Substitutions in a nanobody against an AMP-binding enzyme from Enterobacterales

Target sequence: EAGEIEARLLQCHGVQGAVVIAREDSPGDTRLVAYLCARPEAELHPAALRQQLAGYLADYMIPSAFVTLDALPLTPNGKLDRQA

Starting nanobody, the binder, numbered sequentially along its chain: EVQLQASGGGLVQAGGSLRLSCAASGRSIKNLAMAWFRQAPGKEREFVTAIAPIFNVASYTDSVKGRFTISRDNAKNTVYLEMNSLKPEDTAVYYCATARPYDGVSIRRESSYNYWGQGTQVTVSS

Backbone model:
């Protein structure tokens, strides 16, 4: 479940928000992508994030790509706003 | 491999509007972050705007908020920049850019982007 991955990402240094989406880049090729927003003045590094996740998650659960955004489209109660 | 071609620049009076296009070939832009940067003569290239690969989330540098709008048309494999209320300080060469699939991307950071168009000149006269 993507929620376990998201919860672990939120515990990583500098991560303010995290959404993990399974993305099918071609038929049968599904990859996990993490969309993140950083705390102010923080800088997120994919290699460090993968290393931190590897201590808690099975290899197949570790996102293959990390995309840092200014903000995530969240509802007031912190859930992803799927309207976007 | 992605190839980008920016177009739509020109000379316009202050207060005017332009629409820039960034046509991509070689790969679909569907899952890619797409950005516009600009470089005025004698200045470093600076971030203008970007659109995330998902969620229709766009980011803008403060000086263009409310005036510029980035959009994406996946069917045409093209990104647009609608520029309104143009000012002389918007004069620059505008570049579109994208990253390799699966690369880490910090959407505002120039170094996240691996593929760059040639640029299109925008000149705003007073």
């Amino acid at each position: 479940e993507a929620g376990e991955i998201e919860a672990r990402l939120l515990q990583c240094h500098g991560v303010q928000g995290a959404v993990v989406i399974a993305r099918e880049d071609s038929p049968g090729d599904t990859r996990l992508v993490a969309y993140l927003c950083a705390r102010p003045e923080a800088e997120l590094h994919p290699a460090a994030l993968r290393q931190q996740l590897a201590g808690y998650l099975a290899d197949y659960m570790i996102p293959s790509a990390f995309v840092t955004l200014d903000a995530l489209p969240l509802t007031p109660n912190g859930k992803l706003d799927r309207q976007a | 491999e992605v190839q980008l071609q920016a177009s739509g620049g020109g000379l316009v009076q202050a207060g005017g509007s332009l629409r820039l296009s960034c046509a991509a070939s070689g790969r679909s832009i569907k899952n890619l972050a797409m950005a516009w940067f600009r470089q005025a003569p004698g200045k470093e290239r600076e971030f203008v705007t970007a659109i995330a690969p998902i969620f229709n989330v766009a980011s803008y540098t403060d000086s263009v908020k409310g005036r510029f709008t980035i959009s994406r048309d996946n069917a045409k494999n093209t990104v647009y920049l609608e520029m309104n209320s143009l000012k002389p300080e918007d004069t620059a060469v505008y570049y579109c850019a994208t990253a390799r699939p699966y690369d880490g991307v910090s959407i505002r950071r120039e170094s996240s982007y691996n593929y760059w168009g040639q640029g299109t000149q925008v000149t705003v006269s007073s």

All structures and binding outcomes here come from computation, and none has been measured.

Is a variant with Y102Q, V105L, S106N and S112D predicted to bind more tightly than the starting design, our first incumbent? In the binder's CDR3, Tyr102 rests against target Asp25 and Arg31, and Val105 makes backbone hydrogen bonds with target Phe66 and Thr68. Binder Ser106 grazes that threonine, and Ser112 has no steady contact.

Result: Yes, predicted binding is tighter, and this variant becomes the incumbent. Leu105 keeps the backbone bonds, Asn106 settles against target Thr68, Gln102 only brushes target Ala65, and Asp112 stays free. Binder Ile54 gains target Ile21, while Pro53 loses target Val67. A closer fit along the target's strand may help, but no single substitution can be credited.

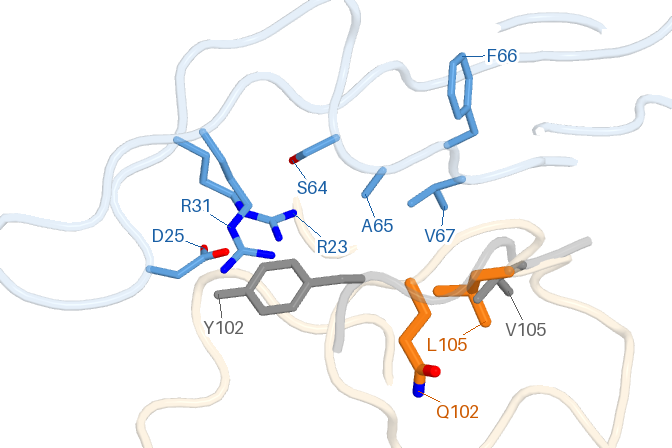
Y102Q and V105L near target Asp25, Arg31, Ala65 and Phe66, with old side chains gray, new ones orange and target residues blue. Each close-up shows one of several predicted models, with close polar atoms joined by dashes; the text counts only contacts that most of the models share.

Do R27W, S59G and N106R reduce predicted affinity? Binder Arg27 in CDR1 skims target Asp25, Ser59 in CDR2 hydrogen-bonds to target Asp70, and Asn106 lies against target Thr68.

Result: Yes, they are predicted to reduce it. Arg106 keeps the threonine contact and adds a salt bridge to target Glu43, but Trp27 finds no steady partner and Gly59 has no hydroxyl to offer Asp70. Binder Ile54 also loses target Ile21. These losses may outweigh the new charge pair.

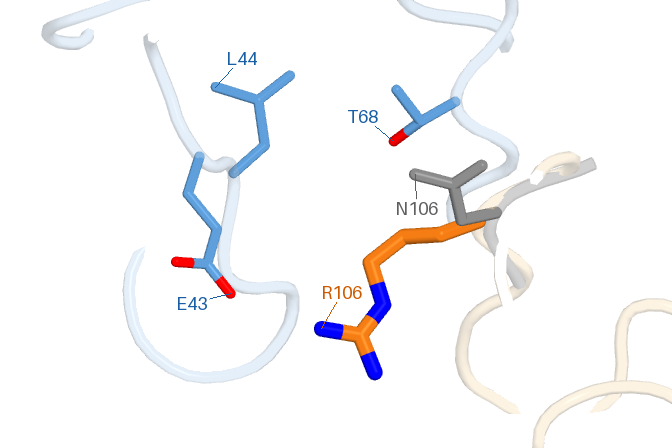
N106R with target Glu43 and Thr68.

What is the expected outcome of N31R, P53R, D103Q and L105M? Binder Asn31 in CDR1 touches target Arg23, and Pro53 in CDR2 touches target Tyr35. In CDR3, Asp103 grazes target Ala65 and Phe66, while Leu105 holds the backbone bonds.

Result: Binding is expected to be much impaired relative to the incumbent. No reliable pose emerges, so contacts cannot explain it. One possibility is that the added arginines are repelled by target Arg23.

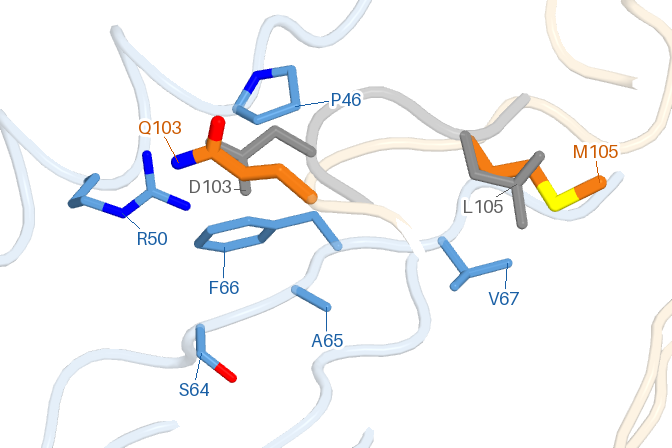
L105M and D103Q with target Ala65, Phe66 and Val67.

In what direction, if any, would Q102L, D103R and R108V move predicted binding? In CDR3, Gln102 and Asp103 lightly touch target Ala65, the latter also Phe66, and Arg108 forms a salt bridge with target Asp70.

Result: Sharply downward, in the prediction. Again the binder cannot be placed with confidence. Valine cannot make the salt bridge, and position 103 reverses its charge; either could contribute.

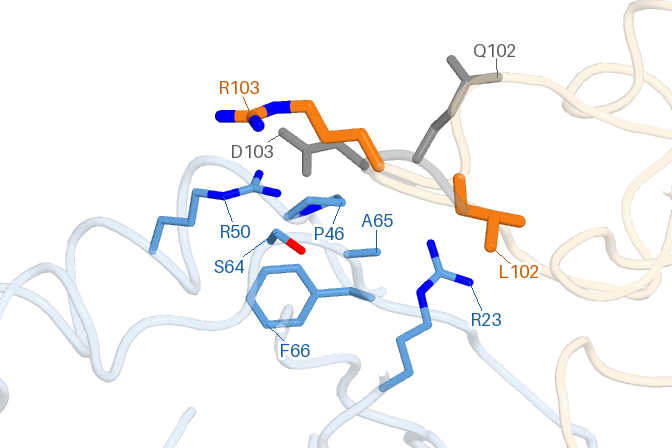
D103R and Q102L with target Arg23, Arg50, Ala65 and Phe66.

Would A52V, V57L and I107V be expected to hurt how this binder sticks? In CDR2, Ala52 meets target Leu69 and Val57 meets target Pro73. In CDR3, Ile107 touches Leu69 too and makes a backbone hydrogen bond with target Thr68.

Result: No, they are predicted to help, and all three enter the incumbent. Val52 now contacts target Tyr35, Leu57 spans Leu69 and Pro73, and Val107 keeps the old interactions while nestling against Thr68. Binder Ser59 shifts its hydrogen bond to the backbone of target Asp70, and Arg108 loses its packing there but keeps the salt bridge. Together, the resized side chains probably fit this hydrophobic patch better.

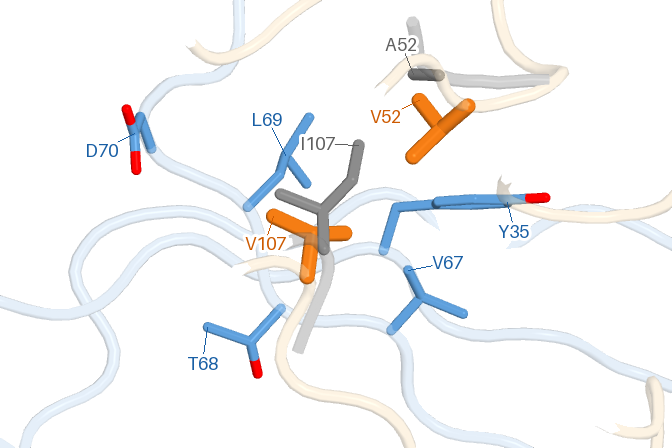
I107V and A52V with target Tyr35, Thr68 and Leu69.

Is the I54L variant predicted to bind more tightly than the incumbent? Binder Ile54 in CDR2 now sits against target Val19 and Tyr35.

Result: Yes, its predicted binding is tighter, and it becomes the incumbent. Leu54 has the same partners, so the contacts do not explain the gain. Leucine branches one carbon farther from the backbone, which may let it sit more comfortably on these strand residues.

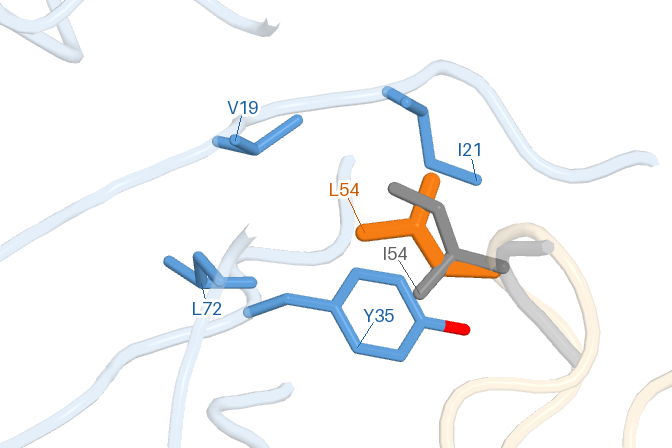
I54L with target Val19, Ile21 and Tyr35.

Does L105Y reduce the binder's computed affinity? Binder Leu105 pairs its backbone with target Phe66 and Thr68, much as neighboring strands do in a sheet.

Result: Yes, predicted affinity falls greatly. Tyr105 keeps those bonds and even adds contact with target Val67, so no lost interaction accounts for the drop. The rigid ring may be too bulky where the backbones run so close.

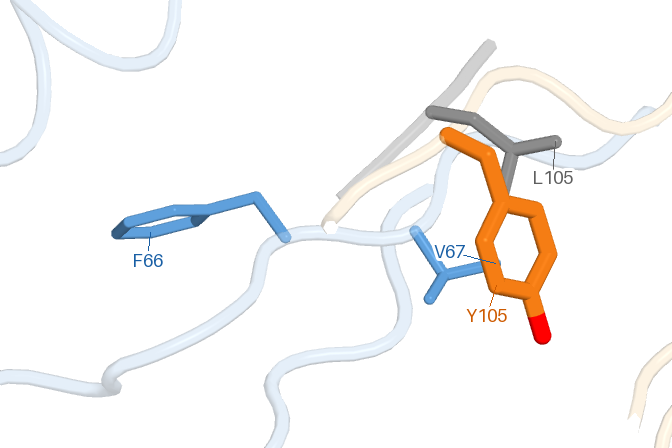
L105Y with target Phe66 and Val67.

What outcome should we expect from L57P? Binder Leu57 in CDR2 covers target Leu69 and Pro73.

Result: Binding is expected to be impaired. Pro57 retains both partners. Binder Leu54 gains target Leu80, Phe55 gains target Arg82, and Asp103 adds a backbone bond to target Phe66. The contacts therefore leave the decline unexplained, though proline's shorter reach and constrained backbone may suit the loop less well.

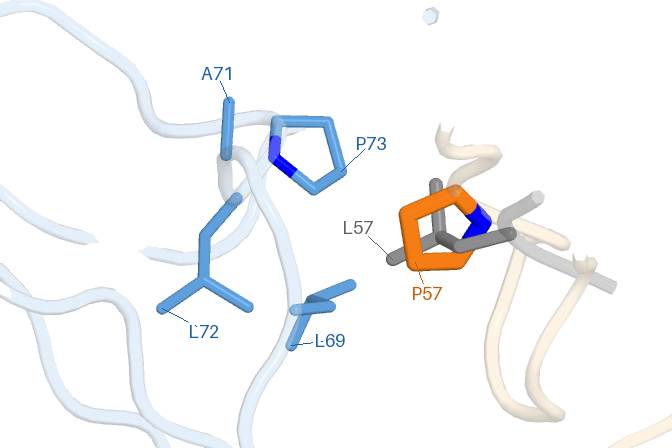
L57P with target Leu69 and Pro73.

Which way, if any, would G104L, L105F, N106D and R108V move modelled binding? Along CDR3, Gly104 skims target Phe66, Leu105 makes the backbone bonds, Asn106 touches target Thr68, and Arg108 pairs with target Asp70.

Result: The prediction moves far downward. Leu104 reaches target Val67 and Phe105 reaches target Pro46, but the backbone bonds at 105 vanish. Asp106 hardly meets Thr68, Val108 has no steady partner, and binder Ser59 also lets go of Asp70. The loop seems to trade its hydrogen bonding and salt bridge for less useful nonpolar contacts.

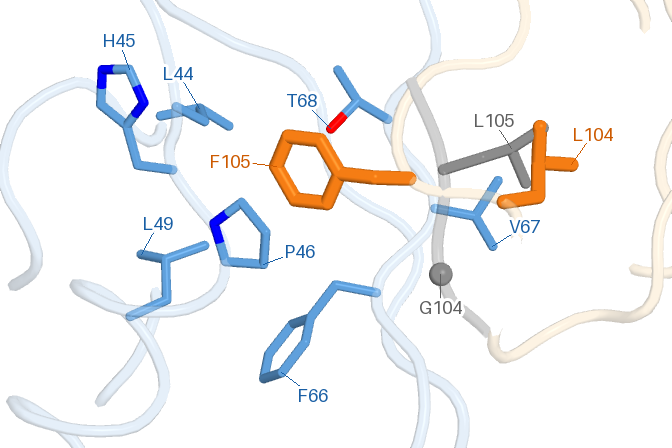
L105F and G104L with target Pro46, Phe66 and Val67.

Would N31F, V52G, P53Y and L57Y hurt predicted binding? Binder Asn31 touches target Arg23 and hydrogen-bonds to the backbone of target Glu24. In CDR2, Val52 and Pro53 lean on target Tyr35, and Leu57 on target Leu69 and Pro73.

Result: Yes, they are predicted to hurt badly. There is no trustworthy pose to inspect. Three new rings may crowd the interface, while losing valine and proline may loosen CDR2.

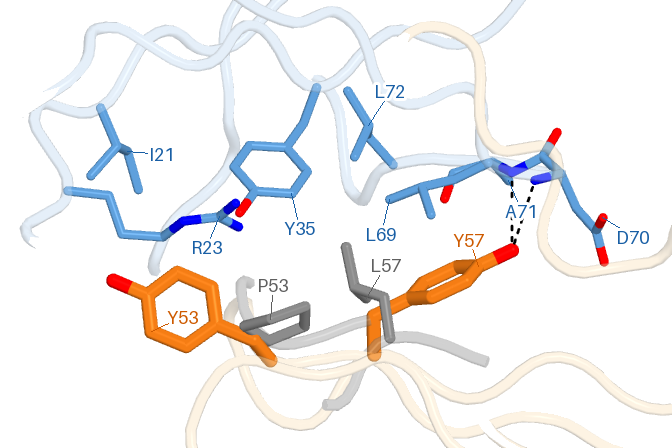
L57Y and P53Y with target Arg23, Tyr35 and Leu69.

Is the L57D variant predicted to be a tighter binder than the incumbent? Binder Leu57 offers a nonpolar surface to target Leu69 and Pro73.

Result: No; predicted binding is much weaker. Asp57 keeps only Pro73. Binder Leu54 loses target Val19 and Tyr35, although Phe55 picks up the tyrosine. A carboxylate is costly to shield from water without a partner, and here it appears to unsettle the neighboring packing too.

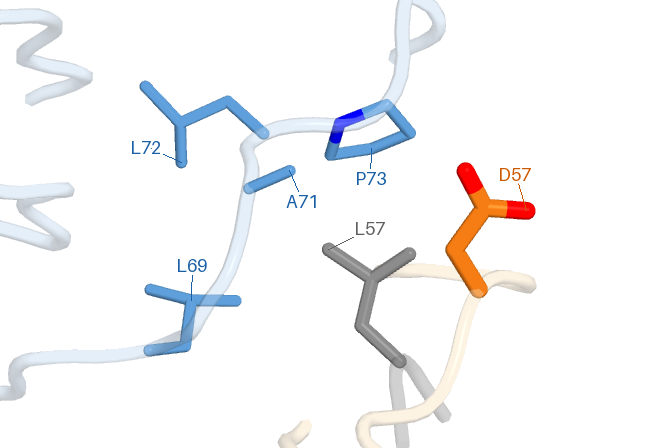
L57D with target Leu69 and Pro73.

Does L105F on its own reduce computed affinity? The binder's Leu105 is the CDR3 residue bonded through its backbone to target Phe66 and Thr68.

Result: Yes, it greatly reduces predicted affinity. Phe105 preserves the bonds and touches target Val67, and binder Phe55 gains target Arg82. As with tyrosine, the contacts show no cause. Since phenylalanine has no hydroxyl, the ring itself is the likelier problem.

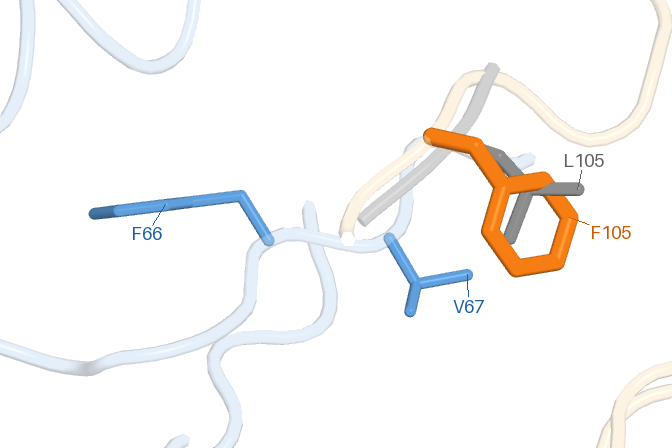
L105F with target Phe66 and Val67.

What is the expected outcome of L105Q? It puts a polar amide in place of binder Leu105, whose backbone pairs with target Phe66 and Thr68.

Result: Binding is expected to be impaired relative to the incumbent. Gln105 makes the same bonds, so the contacts offer no explanation. Glutamine is near leucine in size, which suggests that nonpolar character also matters here.

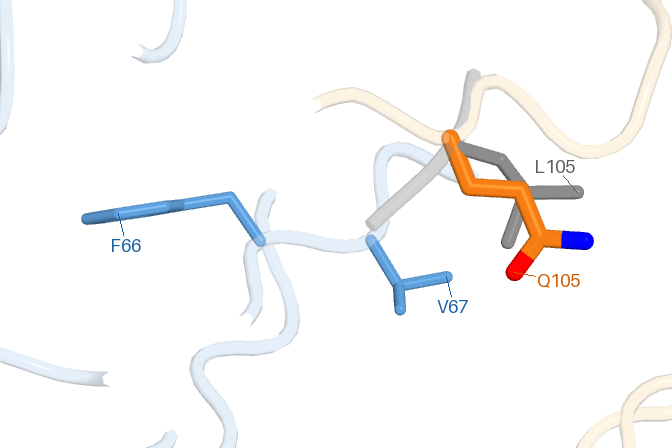
L105Q with target Phe66 and Val67.

In what direction would L54F, S59E, L105F and R108G move modelled binding? Binder Leu54 contacts target Val19 and Tyr35, Leu105 pairs with the target's strand, and Ser59 and Arg108 both hold target Asp70.

Result: Steeply downward, by prediction. Phe54 trades its partners for target Ile21, and Phe105 loses the bond to target Phe66. Glu59 keeps the backbone hydrogen bond but brings negative charge close to Asp70, just as Gly108 removes the salt bridge. Binder Arg100 gains a bridge to target Asp25, apparently too little to compensate. L105F is very costly alone, so the others' share is unclear.

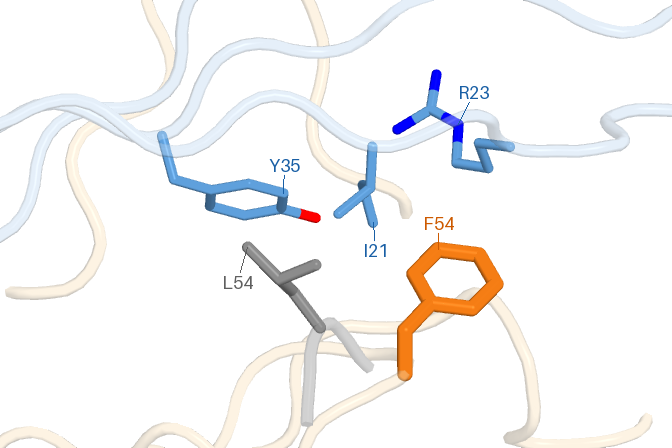
L54F with target Ile21, Arg23 and Tyr35, the old binder laid onto the new pose.

Would L105S be expected to hurt how the binder sticks? It shortens the side chain of binder Leu105, at the backbone pairing with target Phe66 and Thr68.

Result: Yes, it is predicted to hurt a great deal. Ser105 keeps the pairing, but binder Val107 loses its packing against Thr68, Leu57 loses target Leu69, and Ser59 loses its bond to target Asp70. Binder Val52 and Arg108 pick up contacts with Leu69 and Asp70, respectively. Leucine's nonpolar bulk may help keep the loops seated.

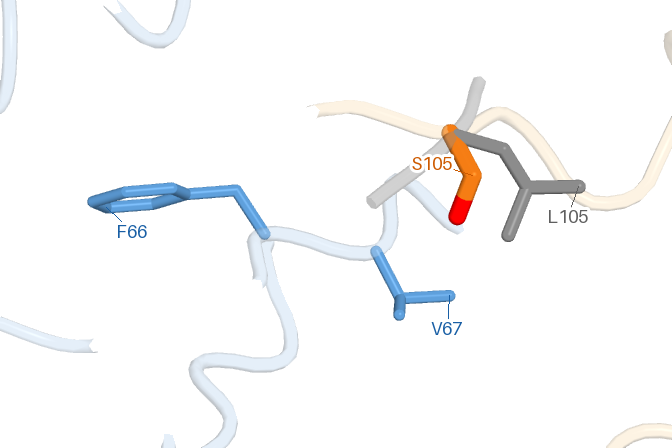
L105S with target Phe66 and Val67.

Is a variant with F55D, N56D, L105F and V107I predicted to bind more tightly than the incumbent? In CDR2, Phe55 touches target Leu80 and Asn56 has no steady partner. In CDR3, Leu105 and Val107 pair with the target's strand, the valine also lying against target Thr68 and Leu69.

Result: No; predicted binding is weaker. Asp55 keeps Leu80 and forms a salt bridge with target Arg82, Asp56 stays free, Phe105 adds target Val67, and Ile107 loses its packing against Thr68. Binder Arg100 gains a bridge to target Asp25, while Ser59 loses its bond to target Asp70. The decline is milder than with L105F alone, so the other substitutions together may offset some of its cost.

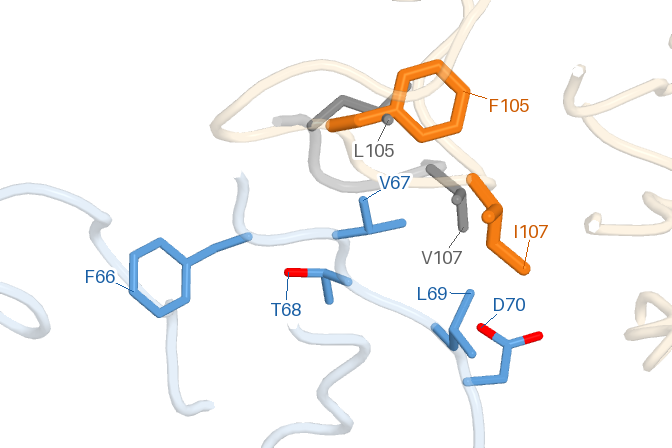
L105F and V107I with target Val67, Thr68 and Leu69.

The best design overall is the incumbent established by I54L, which also carries A52V, V57L, Y102Q, V105L, S106N, I107V and S112D. It is predicted to bind far better than the start, with moderate confidence in its modelled interface.

Final sequence: EVQLQASGGGLVQAGGSLRLSCAASGRSIKNLAMAWFRQAPGKEREFVTAIVPLFNLASYTDSVKGRFTISRDNAKNTVYLEMNSLKPEDTAVYYCATARPQDGLNVRRESDYNYWGQGTQVTVSS

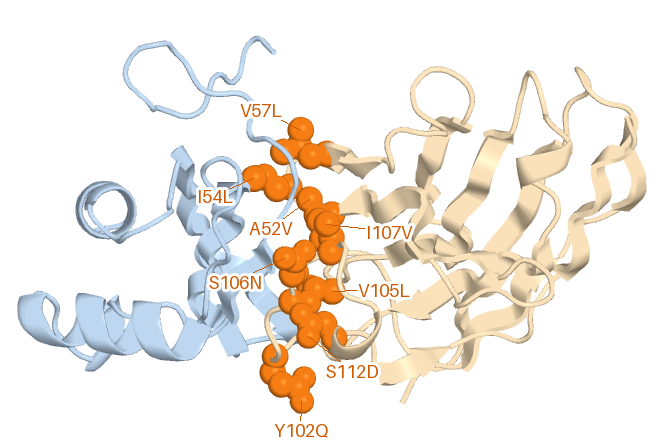
The whole final complex, with the target pale blue, the binder pale orange and side chains that differ from the start as orange spheres.

What does this target want from a binder? The predictions favor a CDR3 whose backbone pairs with target Phe66 and Thr68 through binder positions 105 and 107. Leucine is preferred at 105, where aromatic rings and serine cost a great deal and glutamine costs less. In CDR2 they favor aliphatic side chains: Val52, Pro53 and Leu54 around target Tyr35 and Val19, and Leu57 over target Leu69 and Pro73. Leu54 outperforms isoleucine, and Leu57 outperforms proline and especially aspartate.

Around this core, the favored design keeps binder Asn31 by target Arg23 and Glu24, Phe55 on target Leu80, Asn106 on target Thr68, Ser59 and Arg108 at target Asp70, and Arg109 paired with target Glu43, though none of these was tested alone. The predictions argue against extra bulk or polarity at 105, negative charge at 57, and accepting a new contact as progress when it disturbs the existing fit.